The binder covers a mostly helical face of a YlxR family protein from Eubacteriales, along with the adjoining loops, where nonpolar side chains lie among charged ones. It is a nanobody of 118 residues, numbered sequentially along its chain rather than by an antibody scheme. Every structure and outcome here reflects a computational prediction of the interface, not a laboratory measurement.

Target sequence: MAQKPKPQKKIPQRKCVGCAERREKRELIRVVRLPDQGGVVLDDTGKKAGRGAYLCRNPACLKKALKARRLQNALECEIPPEVCEALTNEITKAAQSVIQNEDTKKGAPVSRVANRTPEKK

Starting nanobody: QVQLVESGGGLVQAGGSLRLSCAASGSTSSIFFMGWYRQAPGKQRDFLAVIYDDGSTYYADSVKGRFTISRDNAKNTAYLQMNSLKVEDTAVYYCAALSLGGIISFYWGQGTQVTVSS

The two are predicted to dock like this:
Amino acid sequence: MAQKPKPQKKIPQRKCVGCAERREKRELIRVVRLPDQGGVVLDDTGKKAGRGAYLCRNPACLKKALKARRLQNALECEIPPEVCEALTNEITKAAQSVIQNEDTKKGAPVSRVANRTPEKK
Amino acid sequence: QVQLVESGGGLVQAGGSLRLSCAASGSTSSIFFMGWYRQAPGKQRDFLAVIYDDGSTYYADSVKGRFTISRDNAKNTAYLQMNSLKVEDTAVYYCAALSLGGIISFYWGQGTQVTVSS
């Protein structure tokens, strides 16, 4: 076994458009404007192609990003209401989970509206 | 907290018009947008139109040119003017709002029925 880990194994970081702080990519919600007029979706895989922006799972960050138009400017479009709803639900759910110290079923359909948008005809 | 109440639904013949209203009450000064959705029986809730706090609007392709969203800020009321109605427009119509005041929250109204007869 190597005596120390490779320095290149750091988890990638991204800047939240709300608070401007860098965080590990896995701690953030990615919102992406899909290519070819595919719309705006939440990207829970991190692999969707397109122009992306990142937000902390924090109500204050979403509020700042929308009110100061940082999310809109980063994606170069207005944020569809269904995406705003999905973001609000995800962030509110995360805050409740911390408070409840919870045991919520994984089957709850929390992100279906936004993350299922790639379904085409 | 915000409460939304829809009105103006009813029965109308195909080709006719209706105007829906959504009155917001409570902590309304921080409403970022108001919008309209609909849900027909057995179908998912569909987005129709939104008006943002800066007055900009956005429409679903299915209703562009037929539906117009507007707002009266003094009354905290959004309107949906629906023209050239079709039978497939039959649904429960819901108002929604996103508030950025206090804790960011998404609000729904109770819905108003629109029925378009042939």

Initially, CDR1 meets the target's Leu66, Pro81 and Cys84, CDR2 meets Arg69, Glu78, Ile79 and Pro81, and CDR3 runs along the helices bearing Pro59 to Lys67 and Cys84 to Glu85. Each design is compared with the baseline, the best design so far. Mutations are always in the binder.

The first mutation, F32Y, alters a CDR1 phenylalanine resting against the target's Leu66. The predicted strength of binding grows greatly, and this design becomes the baseline. In a shifted pose, Tyr32 retains Leu66, adds Gln72 and Cys84, and hydrogen-bonds to Glu78 and the Ile79 backbone. The added hydroxyl probably ties the ring to the target's polar loop.

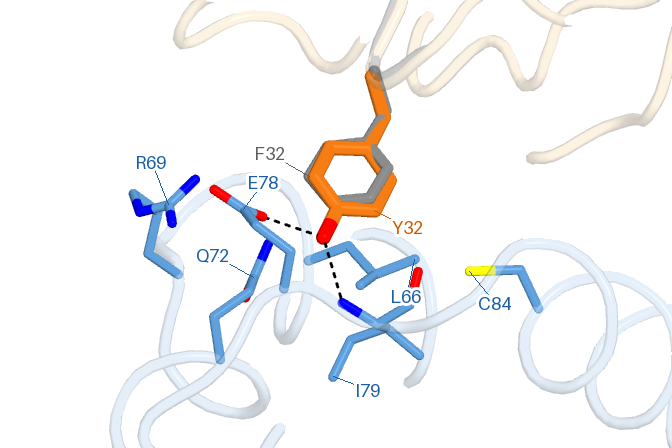
F32Y near Leu66, Gln72, Glu78, Ile79 and Cys84, with the old binder laid onto the new pose, the old side chain gray, the new one orange and target residues blue. In every panel, a dashed line is a polar contact in that particular model; the text counts only contacts that most of the models share.

I103T replaces a CDR3 residue that only grazes the target's Pro59. Predicted binding holds about level, and the baseline stays. Threonine makes no persistent contact, but there was apparently little to lose.

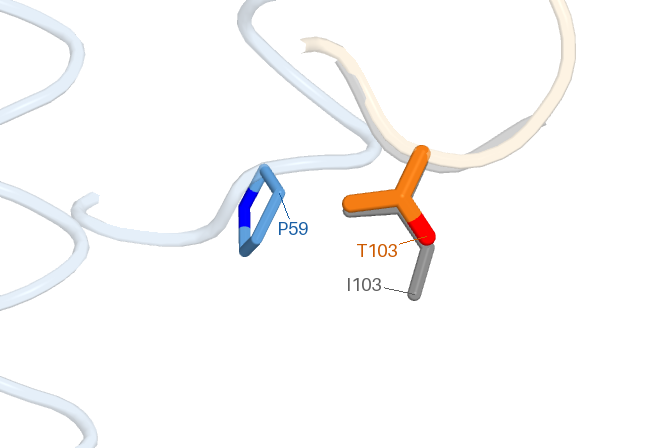
I103T beside the target's Pro59.

The next design combines Y32F, Y52N, I103S and I104G. Beyond the contacts described for positions 32 and 103, Tyr52 engages the target's Glu78 and Ile79, and Ile104 lies against Pro59, Leu62 and Lys63. Predicted affinity goes down sharply. The binder docks differently, with Phe32 on Lys63 and Lys67, Asn52 on Lys67 and Ser103 bonded to Gln96. Losing both tyrosines' hydrogen bonds plausibly releases the loop, though no single mutation is isolated.

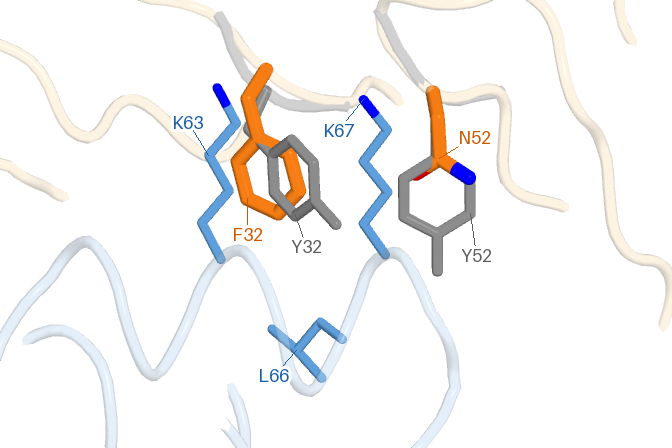
Y32F and Y52N with the target's Lys63, Leu66 and Lys67, the old binder laid onto the new pose.

Y32F also appears with F33W, G101S and I104L, where Phe33 covers the target's Pro81 and Cys84 and Gly101 brushes Lys63. This design is flagged as probably far looser than the baseline. The pose moves, Trp33 and Ser101 find no steady partner, and Leu104 extends to Thr88, Ile91 and Thr92. Those additions seemingly fail to offset the lost hydrogen bonds to the loop.

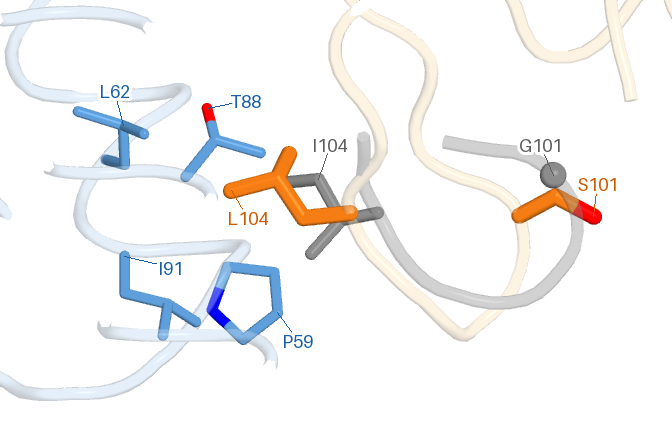
I104L and G101S with the target's Pro59, Leu62, Thr88 and Ile91, the old binder laid onto the new pose.

T28I, G102P, I103T and I104P alter a CDR1 residue without stable contacts and three CDR3 residues facing the target's Pro59 to Lys63, including Gly102, whose backbone bonds to Lys63. When they are introduced, the modelled complex is tighter, and all four enter the baseline. Pro104 preserves the isoleucine's contacts, Thr103 settles against Pro59, Gly101 takes over the Lys63 bond, and Ile28 stays out of contact. The prolines may stiffen CDR3 in a suitable shape, but the gain belongs to the group.

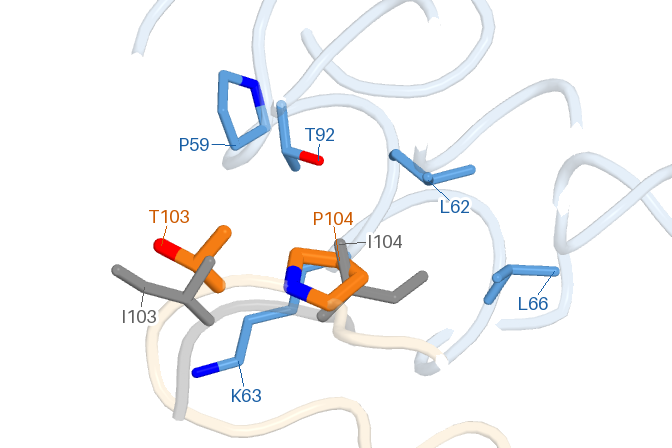
I104P and I103T near the target's Pro59, Leu62 and Lys63.

Y32F alone removes the hydroxyl from a residue now hydrogen-bonded to the target's Gln72, Glu78 and Ile79 backbone. The computed strength of binding shrinks greatly. Phe32 keeps only Leu66, and several CDR2 contacts lapse, suggesting that the hydroxyl also helps seat its neighbours.

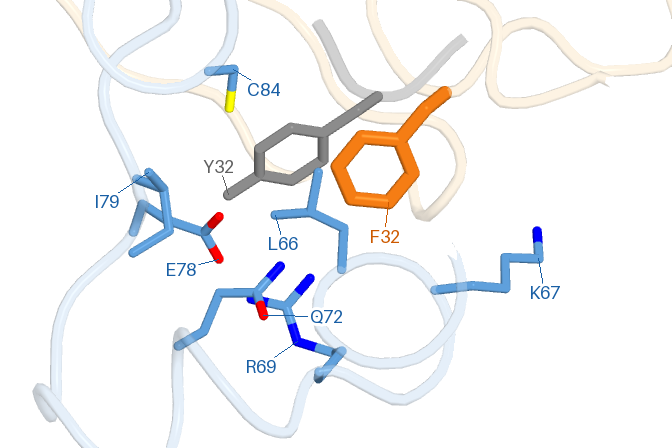
Y32F among the target's Leu66, Gln72, Glu78, Ile79 and Cys84.

Another design joins Y32F to I28T, S30G and S99D, three positions with no lasting target contact. Predicted binding worsens markedly. The three remain unengaged and Phe32 again holds only Leu66, so the missing hydroxyl is probably explanation enough.

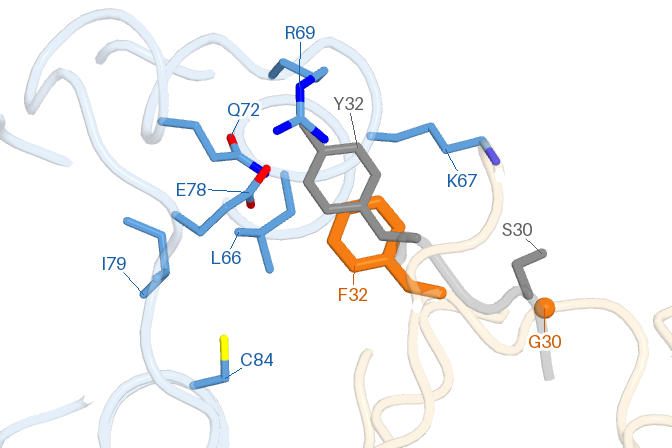
Y32F and S30G with the target's Leu66, Gln72, Glu78 and Ile79.

F33I, Y58G, L100G and G101Q replace residues that contact, respectively, the target's Pro81 and Cys84, Glu78, Leu66 and Lys67, and Lys63. Predicted affinity falls steeply. No reliable binding arrangement emerges, so the cause is uncertain, although the two new glycines remove much packing surface.

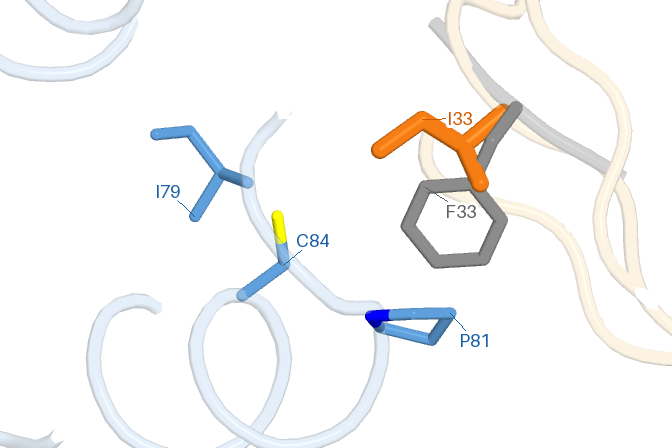
F33I near the target's Ile79, Pro81 and Cys84, with the variant laid onto the earlier pose.

L100F enlarges the CDR3 leucine lying against the target's Leu66 and Lys67. The prediction marks it as probably far looser than the baseline. Phe100 moves to Leu62 and Lys63, and in the altered pose Tyr32 loses its bonds to Gln72 and Glu78. The rigid ring seems not to fit the leucine's place.

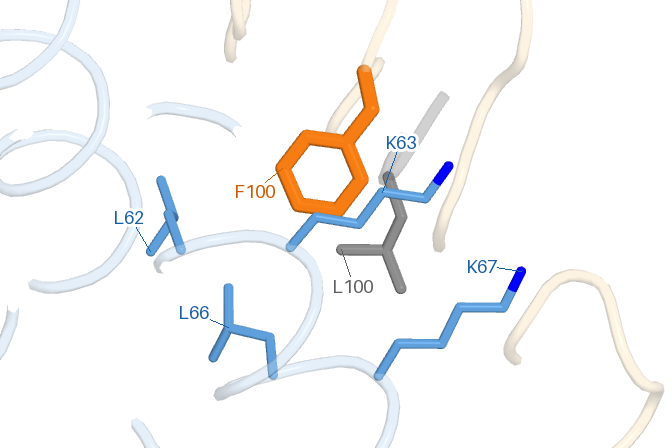
L100F beside the target's Leu62, Lys63, Leu66 and Lys67.

D54S changes a CDR2 aspartate that forms a salt bridge with the target's Arg69 but also sits near the negatively charged Glu78. With serine introduced, the predicted complex is tighter, and D54S joins the baseline. Ser54 hydrogen-bonds to Glu78, while the binder's Asp53 still pairs with Arg69. Relief of repulsion probably outweighs the lost bridge.

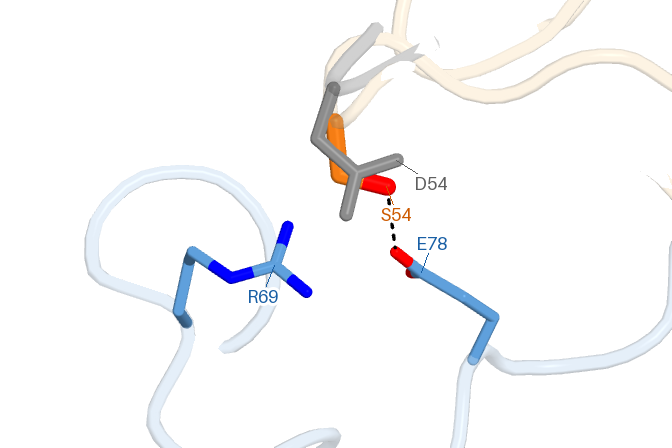
D54S with the target's Arg69 and Glu78.

S54G removes that serine's hydrogen-bonding side chain. The expected strength of binding persists, and Ser54 is retained. The pose shifts and glycine has no steady contact, which suggests that shedding the charge matters more than bonding to Glu78.

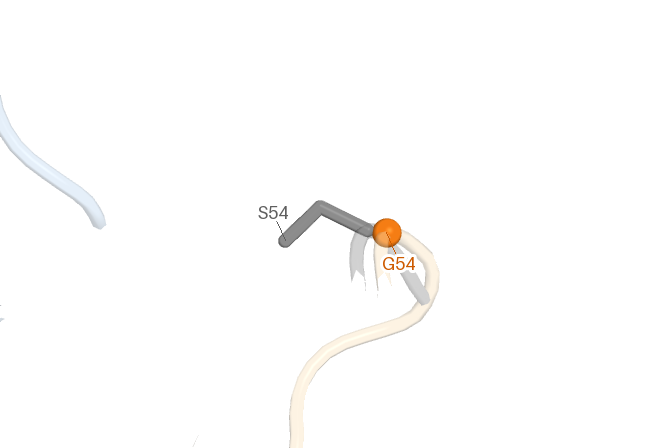
S54G, with the old binder laid onto the new pose and no target residue close enough to draw.

F106Y adds a hydroxyl to a CDR3 ring touching the target's Pro81 and Glu85. Modelled binding holds, leaving the baseline unchanged. Tyr106 keeps only Glu85 and gains no hydrogen bond, so this hydroxyl appears to contribute little.

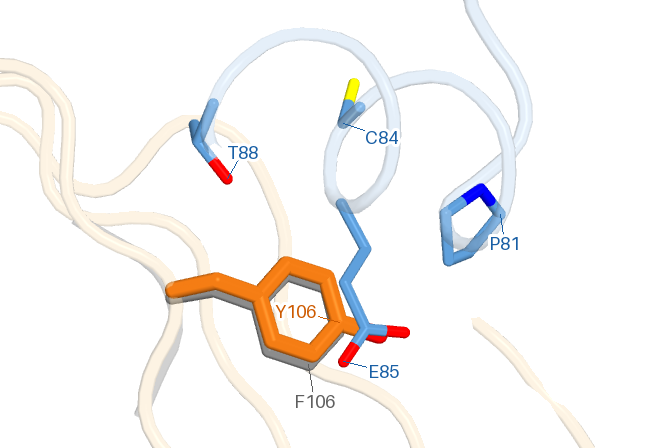
F106Y near the target's Pro81, Cys84, Glu85 and Thr88.

F33T, S54D, S56N and P104E affect Phe33 over the target's Pro81 and Cys84, two serines at or near Glu78, and Pro104 against Pro59, Leu62 and Lys63. Predicted affinity drops far below the baseline, and the binder cannot be placed with confidence. Renewed repulsion from Glu78 and a charge on a largely nonpolar patch are plausible causes, but cannot be separated.

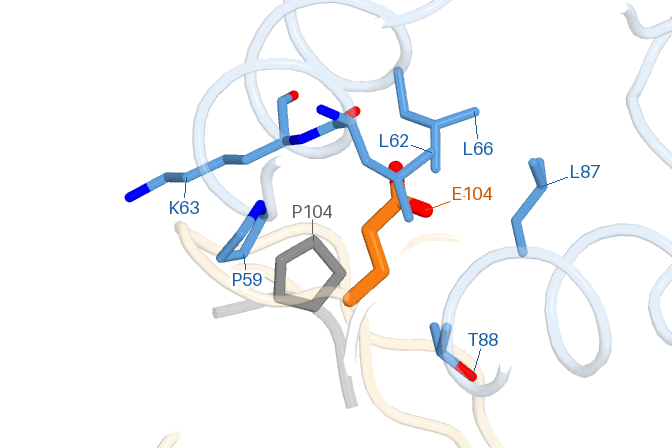
P104E near the target's Pro59, Leu62 and Lys63, with the variant laid onto the earlier pose.

Y52V shortens the CDR2 tyrosine that lies along the target's Glu78 and Ile79 and bonds to the Ile79 backbone. It is flagged as likely to bind far more loosely. Valine makes no lasting contact, the binder shifts, and Tyr32 loses its bonds to Glu78 and Ile79. The two tyrosines seem to hold the loop cooperatively.

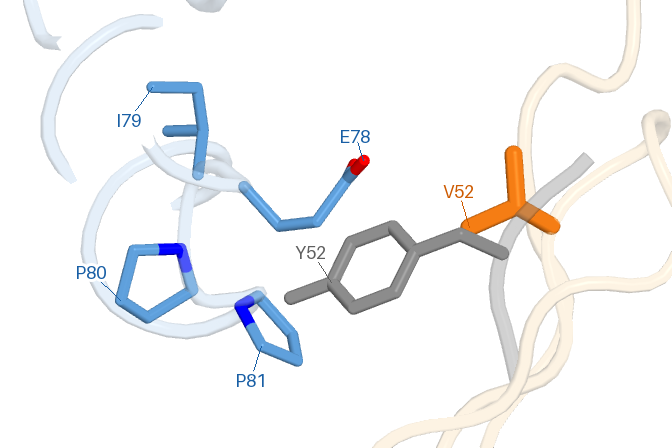
Y52V beside the target's Glu78, Ile79, Pro80 and Pro81.

F106S removes the ring that meets the target's Pro81 and Glu85. When it is introduced, the computed complex is about as tight, and the baseline stands. The pose shifts and serine makes no stable contact, so the ring appears dispensable.

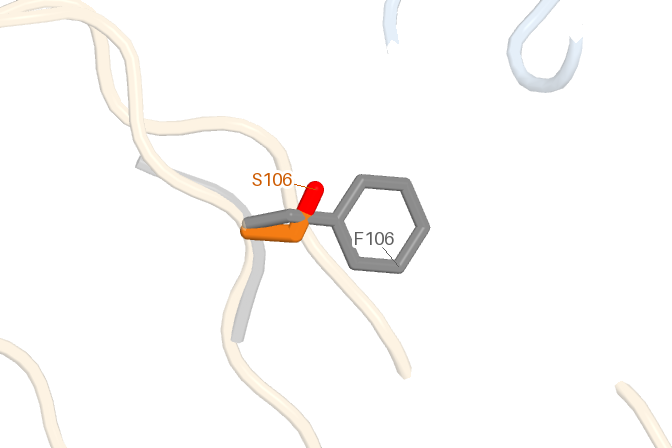
F106S, with the old binder laid onto the new pose and no target residue within drawing range.

S54Y, S56Y, L100Y and F106K replace the two serines by the target's Glu78, the leucine on Leu66 and Lys67, and the ring on Pro81 and Glu85. The predicted strength of binding shrinks greatly. Tyr54 and Tyr56 both reach Glu78 and Lys106 forms a salt bridge with Glu85, but Tyr100 slides toward Leu62 and Lys63, and Tyr32 loses its bonds to Glu78 and Ile79. The resemblance to L100F implicates the ring at position 100 without isolating it.

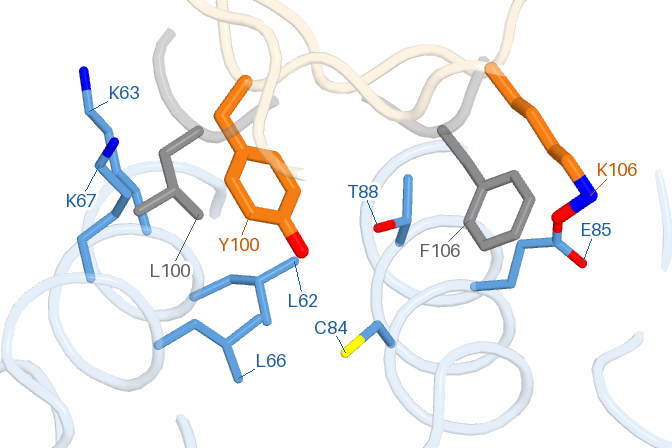
L100Y and F106K with the target's Leu62, Lys63, Leu66 and Glu85.

F33D, S99D, P102R and T103I change Phe33 on the target's Pro81 and Cys84, the unengaged Ser99, Pro102 at the edge of Lys63, and Thr103 on Pro59. Predicted binding holds, and none is carried forward. Asp33 and Arg102 make only glancing contacts, Asp99 makes none, and Ile103 keeps Pro59. Phe33 thus seems replaceable in this combination, although the contacts do not clearly explain why.

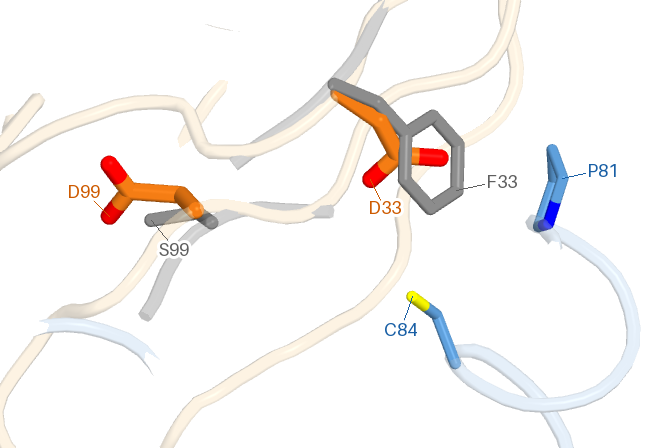
F33D and S99D with the target's Pro81 and Cys84.

The best design overall carries T28I, F32Y, D54S, G102P, I103T and I104P. It has a confidently modelled interface and is predicted to bind far better than the starting nanobody.

Final sequence: QVQLVESGGGLVQAGGSLRLSCAASGSISSIYFMGWYRQAPGKQRDFLAVIYDSGSTYYADSVKGRFTISRDNAKNTAYLQMNSLKVEDTAVYYCAALSLGPTPSFYWGQGTQVTVSS

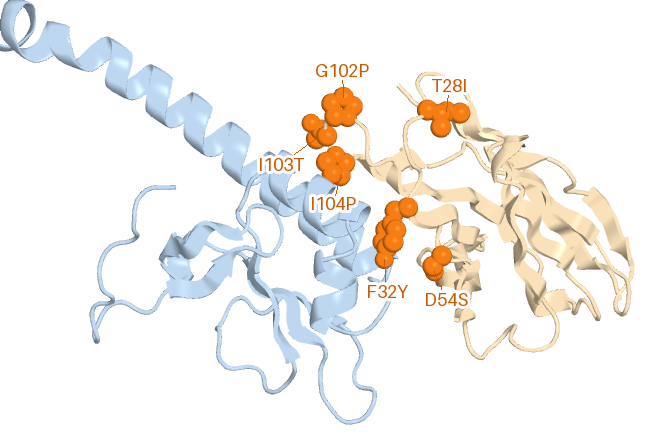
The whole final complex, with the target pale blue, the binder pale orange and the side chains that differ from the start as orange spheres.

Against this target, the predictions favor tyrosines at binder positions 32 and 52, which combine ring packing with hydrogen bonds to the target's loop at Glu78 and Ile79. They favor leucine at 100 against Leu66 and Lys67, and a small, uncharged residue at 54 beside Glu78. The proline-containing CDR3, with nonpolar Pro104 against Pro59, Leu62 and Lys63, is favored as part of a group of mutations. Positions 103 and 106 tolerate variation, as does 33 in one combination. The changes to avoid are losing the hydroxyl at 32, shortening Tyr52, placing an aromatic ring at 100 and restoring the negative charge at 54. In these models, new contacts elsewhere do not make up for dislodging Tyr32 from the loop.